# Designing an antibody Fv against a Mucilaginibacter HPt protein

The target is a histidine-containing phosphotransfer (HPt) domain-containing protein from an unclassified Mucilaginibacter.

Target (residues unprefixed): MNANKPYDLTTIYAISDNNPEFLEKLLLVFTDAVSADIISLKAAANDNNWPEVGQLAHKIKPSLSHFGITSLTDVIRGLEHNSGTDSAYLKAMVNQLDNVMGNVLMGLKEEFPAVFK

Starting Fv (heavy chain H:, light chain L:, each numbered sequentially): VH: EVQLQESGPSLVKPSQTLSLTCSVTGDSIEDGLWSWIRKFPGNKLEYMGYILDEYFIDYHPSLKSRISITRDTSKNQYYLQLNSVTTEDTATYYCASRMGRVWGAGTTVTVSS VL: DIVLTQSPATLSVTPGDSVSLSCRASQSVSNNLHWYQQKSHESPRLLIKYANQQMSGIPSRFSGSGSGTDFTLSINSVETEDFGMYFCQQLRSSPFTFGGGTKLEIK

Structure prediction before any mutation:
């Protein structure tokens, strides 16, 4: 689990200042809000609405950094700044985003079962 | 090393919107949690809210209907808007890193006709 | 909202005296309690985090103790630069409320 986690909560623990109620809020808001925006991002990509994909990627990017999801750093930047990039390549990046975030959400639920009942 | 400086009007009329800017130097606002706190006449401090990013914004429940905290990472600034002010909003307004780890110099705002 | 009650409201002392300032919470905040100093014409300064952890650069005469609902800031041998307002803040639960303050003044 710890050695292979797709996230790193060092920043989140520092931000929450070891306050368990604040940590719970950060975890719940992240999983709920980011999941909703990934759904919207996938829908925009299916419609070839790359400006909207870029806006949603820009919105999501800070939370990926805060949760230490470093495997997505290049993916989220590429989706944010997508002008001139082949659409098939961008759709592959969207799939990678979706797959990694699925693993992140599963890992968080496993680590914090009391938070995600 | 982190420094915060408030700017904005010193006088606002009742029913108007109070708008303040916090300029941050010595650190990137992308990497922290940024708050607004005010001090009323009589030395009472009130936490107003914070912003971490677009998903993580918190407001004091008594202010929730009229407060907005936003940021502009390209300018390294974050902002307070307080709608429909009354004379009871007369205070010194501080921006602060986290919940008060480092404070700005403060700016006194008077709400008066 | 968690209410923090600071006492006394005013504490008049002579430099060299040792003093204790009280902060009591309406419900447990565990150790999520910070102490601030605000001197005249200055911004607040964080002295003590998490009830008893002194911030870097704060004189050793300042110390904090307590947990749960009862907290104390102690100043051992007050110096003339210490006069001003002292506030506690809880960070257990939003809204992150402050106490009403204690004014430390020269007798």
């Amino acid at each position: 689990m710890n050695a292979n986690k797709p996230y790193d909560l060092t920043t989140i623990y520092a931000i929450s200042d070891n306050n368990p109620e604040f940590l719970e809020k950060l975890l719940l808001v992240f999983t709920d809000a980011v999941s909703a925006d990934i759904i919207s991002l996938k829908a925009a990509a299916n419609d070839n609405n790359w400006p909207e994909v870029g806006q949603l990627a820009h919105k999501i990017k800070p939370s990926l950094s805060h949760f230490g999801i470093t495997s997505l750093t290049d993916v989220i930047r590429g989706l944010e700044h997508n002008s001139g990039t082949d659409s098939a390549y961008l759709k592959a990046m969207v799939n990678q985003l979706d797959n990694v975030m699925g693993n992140v959400l599963m890992g968080l639920k496993e680590e914090f079962p009391a938070v995600f009942k | 090393e982190v420094q915060l400086q408030e700017s904005g009007p010193s006088l606002v009329k009742p029913s108007q919107t109070l708008s303040l800017t916090c300029s941050v130097t010595g650190d990137s606002i992308e990497d922290g949690l940024w708050s607004w706190i005010r001090k009323f006449p009589g030395n009472k401090l009130e936490y107003m809210g914070y912003i971490l990013d677009e998903y993580f914004i918190d407001y004091h429940p008594s202010l929730k209907s009229r407060i907005s905290i936003t940021r502009d990472t390209s300018k390294n600034q974050y902002y307070l808007q307080l709608n429909s002010v009354t004379t009871e909003d007369t205070a010194t307004y501080y921006c602060a890193s986290r919940m008060g780890r480092v404070w700005g110099a403060g700016t006194t705002v008077t709400v008066s006709s | 909202d968690i209410v923090l009650t600071q006492s006394p409201a005013t504490l008049s002392v002579t430099p060299g005296d040792s003093v204790s300032l009280s902060c009591r919470a309406s419900q447990s905040v565990s150790n999520n309690l910070h102490w601030y100093q605000q001197k005249s014409h200055e911004s607040p300064r964080l002295l003590i985090k998490y009830a008893n952890q002194q911030m870097s650069g704060i004189p050793s005469r300042f110390s904090g103790s307590g947990s749960g609902t009862d907290f104390t800031l102690s100043i051992n041998s007050v110096e003339t630069e210490d006069f001003g307002m002292y506030f506690c803040q809880q960070l257990r639960s939003s809204p992150f409320t402050f106490g009403g303050g204690t004014k430390l003044e020269i007798k």

All structures and binding effects here come from computation, not experiment.

## Mutant 1

Q: What does H:Asp53Gly + L:Tyr50Phe do to the starting design?

A: It is predicted to destabilize the complex greatly. In CDR-H2, H:Asp53 hydrogen-bonds to Ser63 and His66; in CDR-L2, L:Tyr50 hydrogen-bonds to Asp17. Both swaps remove polar groups, and either could be responsible. The mutant cannot be placed reliably.

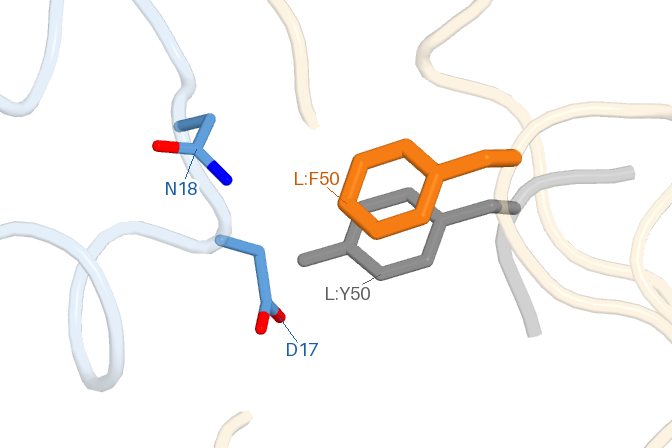
L:Tyr50Phe near Asp17 and Asn18, with the old side chain gray, the new orange and target residues blue. Only one of the repeated predictions is pictured each time, with dashes for its possible hydrogen bonds; the discussion ignores those that don't recur across predictions.

## Mutant 2

Q: How does H:Tyr55Gly + L:Ser93Leu fare?

A: Strong destabilization is predicted, with no dependable pose. H:Tyr55 lies against Ala33, Val34, Lys59 and Ile60 and hydrogen-bonds to Asp37. L:Ser93 has no consistent contact, so losing the tyrosine is the likelier cause.

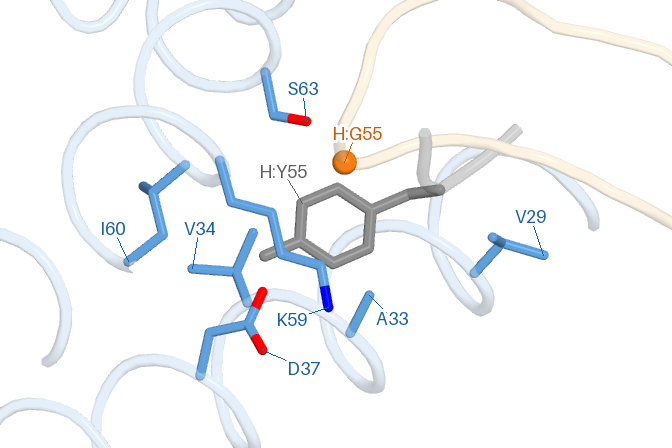
H:Tyr55Gly near Ala33, Val34, Asp37 and Lys59.

## Mutant 3

Q: What follows from H:Phe56Trp?

A: This swap is predicted to destabilize the complex severely. H:Phe56 meets a hydrophobic patch of Leu26, Val29, Phe30 and Phe67. Tryptophan may be too bulky there, though its placement is uncertain.

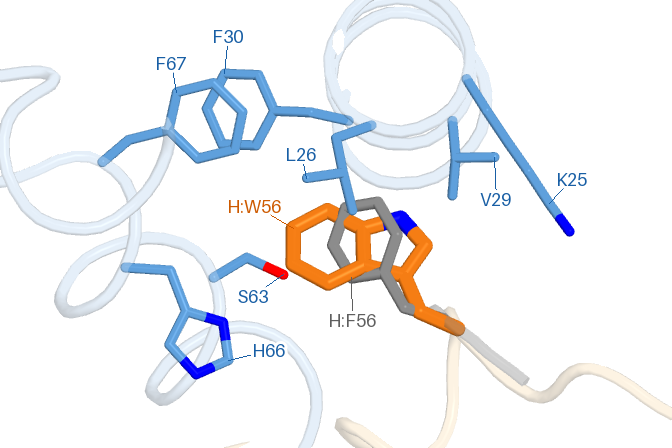
H:Phe56Trp near Leu26, Val29, Phe30 and Phe67.

## Mutant 4

Q: And H:Tyr50Arg + H:Tyr55Lys?

A: The pair is predicted to destabilize the complex greatly, leaving the pose unresolved. Positive charges replace the H:Tyr50 ring against Phe22 and the H:Tyr55 ring against Ala33 and Val34. Either loss of aromatic packing could matter.

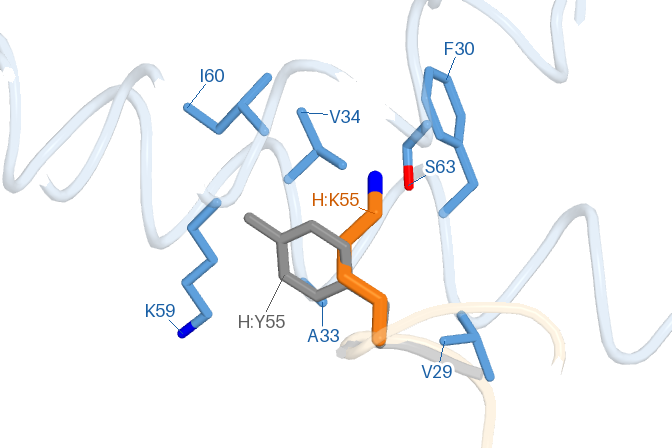
H:Tyr55Lys, overlaid on the parent's pose, near Ala33, Val34 and Lys59.

## Mutant 5

Q: What comes of H:Asp53Ser + H:Tyr55Gln?

A: A large destabilization is predicted, and no reliable pose emerges. Both replacements can hydrogen-bond, but serine may fall short of Ser63 and His66, and glutamine lacks tyrosine's broad face.

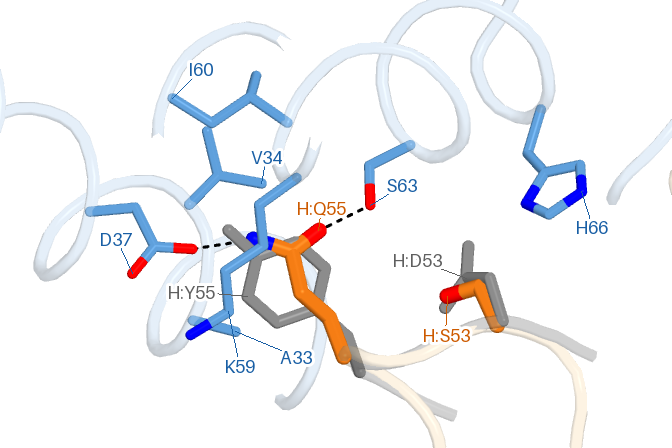
H:Asp53Ser + H:Tyr55Gln near Asp37, Ser63 and His66.

## Mutant 6

Q: What about H:Asp53Asn + H:Tyr55Met?

A: It is predicted to destabilize the complex. Asparagine keeps aspartate's shape without its charge, while methionine is hydrophobic but lacks a hydroxyl for Asp37. Its contacts cannot be trusted, and the starting design remains the parent sequence.

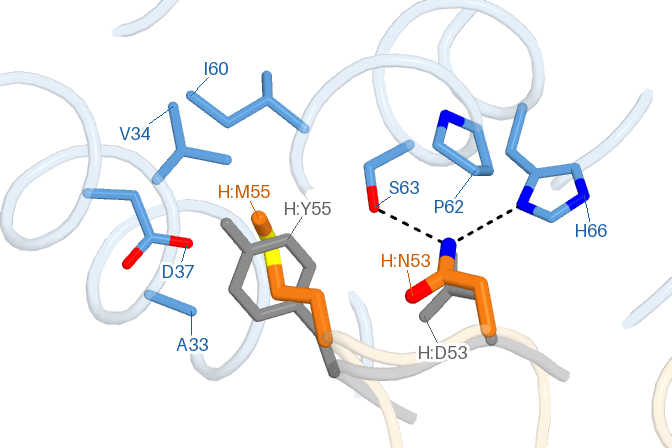
H:Asp53Asn + H:Tyr55Met near Asp37, Ser63 and His66.

## Mutant 7

Q: How does the complex respond to H:Leu52Phe + H:Arg98Ile?

A: The mutant is predicted to stabilize it greatly and becomes the parent sequence. H:Phe52 adds Leu26 to leucine's contacts with Ile15 and His66. In CDR-H3, H:Ile98 trades arginine's hydrogen bond to the Ala14 backbone for hydrophobic contact with Phe22.

The binder also shifts: H:Asp53 loses its hydrogen bonds, H:Asp31 gains one to His66, and H:Leu33 reaches Ile15. This mutant alone cannot separate the swaps.

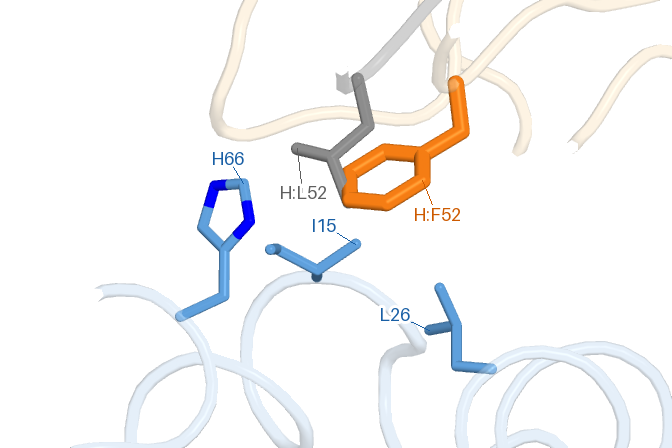
H:Leu52Phe near Ile15, Leu26 and His66.

## Mutant 8

Q: What happens with the reversal, H:Phe52Leu?

A: It is predicted to stabilize the complex further and is carried forward. Leucine gives up Leu26 but keeps Ile15 and His66, while H:Asp31 settles against Thr11 and Ile15. Only H:Arg98Ile now differs from the start, so that swap accounts for the earlier gain, probably by covering Phe22.

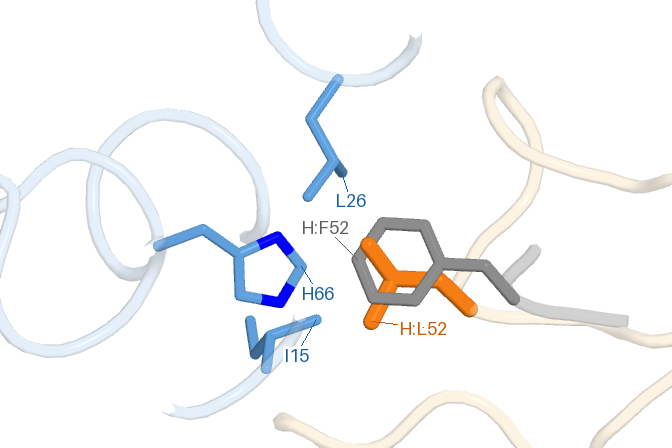
H:Phe52Leu near Ile15, Leu26 and His66.

## Mutant 9

Q: What is the effect of H:Asp31Ser, in CDR-H1?

A: It is predicted to destabilize the complex. Aspartate touches Thr11 and Ile15 and hydrogen-bonds to His66, whereas serine only grazes Ile15. The carboxylate's reach or charge seems to matter.

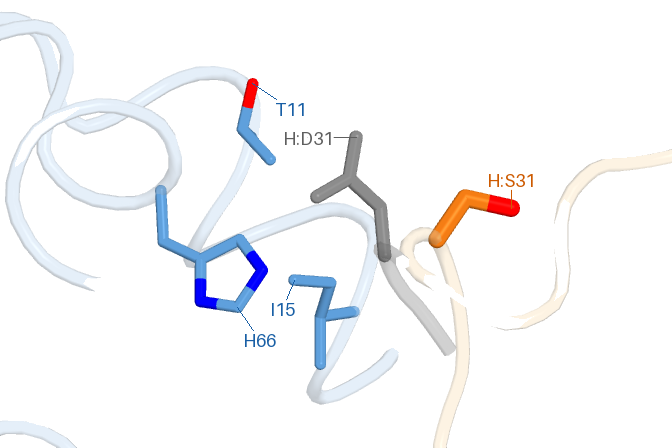
H:Asp31Ser near Thr11, Ile15 and His66.

## Mutant 10

Q: How does H:Phe56Trp behave in the current parent sequence?

A: It is again predicted to destabilize the complex severely. Tryptophan retains phenylalanine's contacts with Lys25 and Val29 but loses Leu26, and both H:Asp31 and H:Leu52 leave Ile15. The larger ring appears to displace its neighbors.

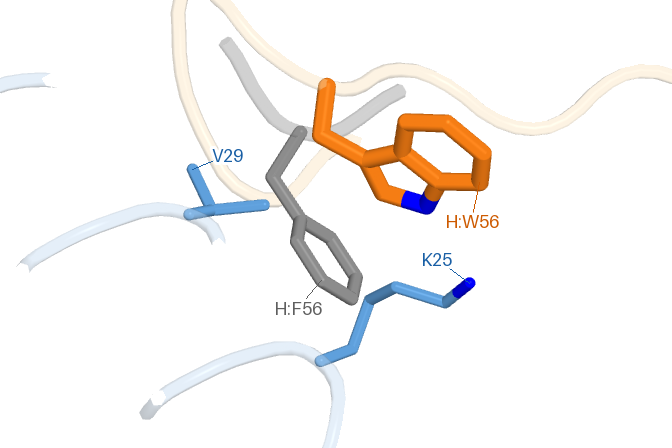
H:Phe56Trp near Lys25 and Val29, with the parent overlaid on the mutant's pose.

## Mutant 11

Q: Where does H:Leu33Glu + H:Tyr55Ser lead?

A: To a large predicted destabilization, without a trustworthy pose. Glutamate brings charge to where H:Leu33 meets the hydrophobic Ile15 and Phe22, and serine is probably too short to reach Asp37. Either could be costly.

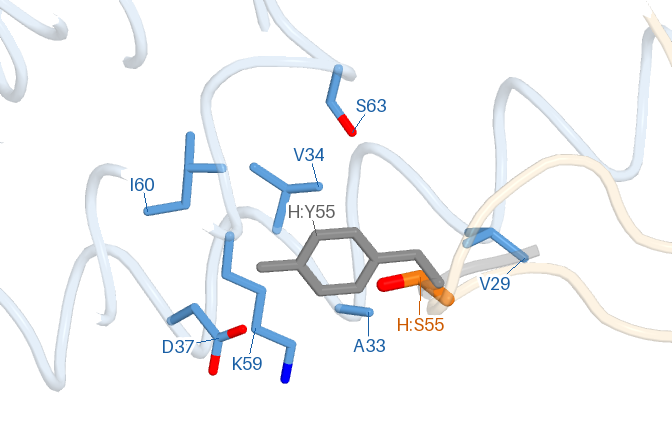
H:Tyr55Ser, overlaid on the parent's pose, near Ala33, Val34 and Asp37.

## Mutant 12

Q: What does H:Tyr55Arg do alone?

A: It is predicted to leave stability about unchanged, so the parent sequence stays. Arginine keeps Ala33 and forms a salt bridge with Asp37, but loses Val34 and sits near the like-charged Lys59. These effects may cancel, showing that a ring is not essential here.

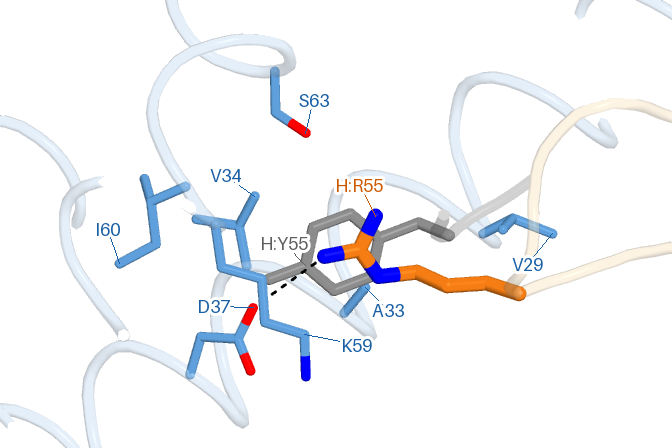
H:Tyr55Arg near Ala33, Asp37 and Lys59.

## Mutant 13

Q: How does H:Phe56Val + H:Met99Phe compare?

A: This pair is predicted to stabilize the complex and becomes the parent sequence. Valine keeps Leu26 and Val29 but releases Lys25, which also loses its salt bridge to H:Asp58. In CDR-H3, methionine touched only Asp17, while H:Phe99 also covers Ser16, Asn19 and Phe22. That wider coverage may help, but neither swap is tested alone.

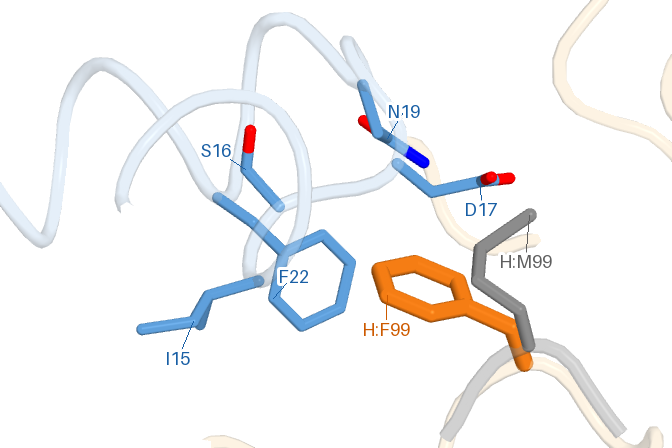
H:Met99Phe near Ser16, Asp17, Asn19 and Phe22.

## Mutant 14

Q: What results from H:Ile57Gln + L:Arg92His?

A: Predicted stability is essentially unchanged, and neither swap is kept. H:Ile57 only brushed Lys25; H:Gln57 hydrogen-bonds to it through the backbone, and the H:Asp58 salt bridge returns. In CDR-L3, histidine loses arginine's salt bridge to Glu21, perhaps offsetting those gains.

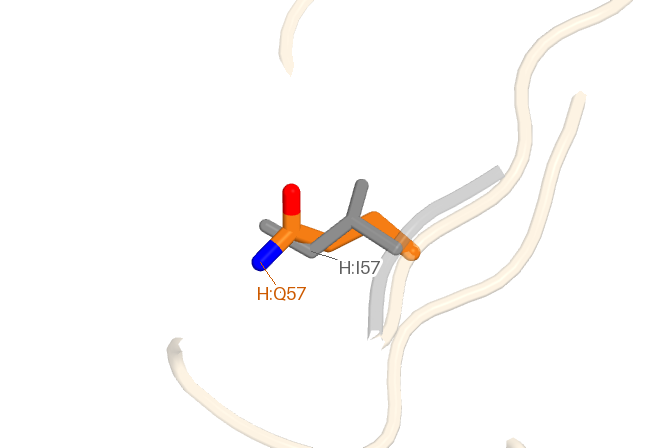
H:Ile57Gln, with no target residue close enough to draw.

## Mutant 15

Q: What do the swaps H:Leu52Tyr + H:Phe99Tyr bring?

A: They are predicted to destabilize the complex greatly and are dropped. H:Tyr52 adds Leu26 and a hydrogen bond to His66. H:Tyr99 hydrogen-bonds to the Ile15 and Ser16 backbone but loses Asn19. Elsewhere, H:Asp31 leaves Ile15, H:Glu54 leaves Lys59, and H:Tyr55 leaves Val34. The new bonds may not repay that disrupted packing, though neither swap can be singled out.

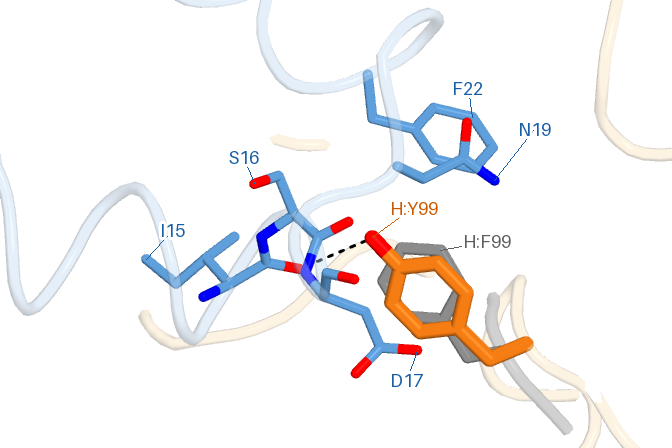
H:Phe99Tyr near Ile15, Ser16, Asp17 and Phe22.

## What this target wants

The best design is mutant 13, carrying H:Phe56Val + H:Arg98Ile + H:Met99Phe. It is predicted to stabilize the complex greatly relative to the start.

Final sequence: VH: EVQLQESGPSLVKPSQTLSLTCSVTGDSIEDGLWSWIRKFPGNKLEYMGYILDEYVIDYHPSLKSRISITRDTSKNQYYLQLNSVTTEDTATYYCASIFGRVWGAGTTVTVSS VL: DIVLTQSPATLSVTPGDSVSLSCRASQSVSNNLHWYQQKSHESPRLLIKYANQQMSGIPSRFSGSGSGTDFTLSINSVETEDFGMYFCQQLRSSPFTFGGGTKLEIK

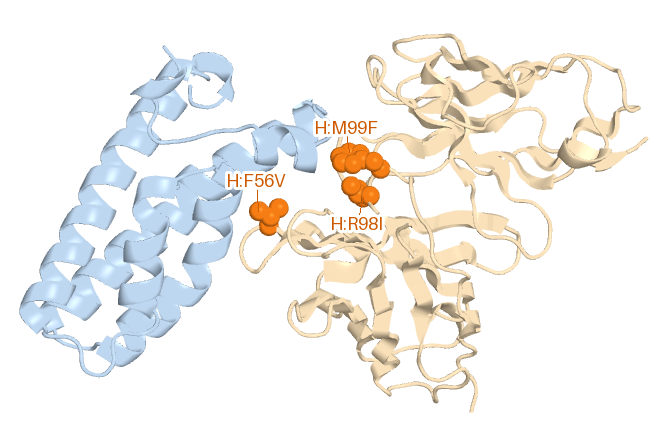
The final complex, with the target pale blue, the binder pale orange and changed side chains as orange spheres.

The predictions favor hydrophobic cover over Phe22 and Ile15. H:Ile98 has the clearest support, joined by H:Leu33, H:Tyr50 and H:Phe99, with leucine preferred to phenylalanine at H:52. Leu26 and Val29 accept valine or phenylalanine at H:56.

Around this core, the predictions favor aspartate at H:31 for His66 and a long side chain at H:55, tyrosine or arginine, that engages Asp37. The best model also pairs H:Arg101 and L:Tyr50 with Asp17, L:Asn32 with Asn19, and L:Arg92 with Glu21.

They disfavor tryptophan at H:56 and serine at H:31. Evidence from paired swaps also cautions against short side chains at H:55, charges at H:33 or H:50, and extra hydrogen bonds gained at the expense of packing.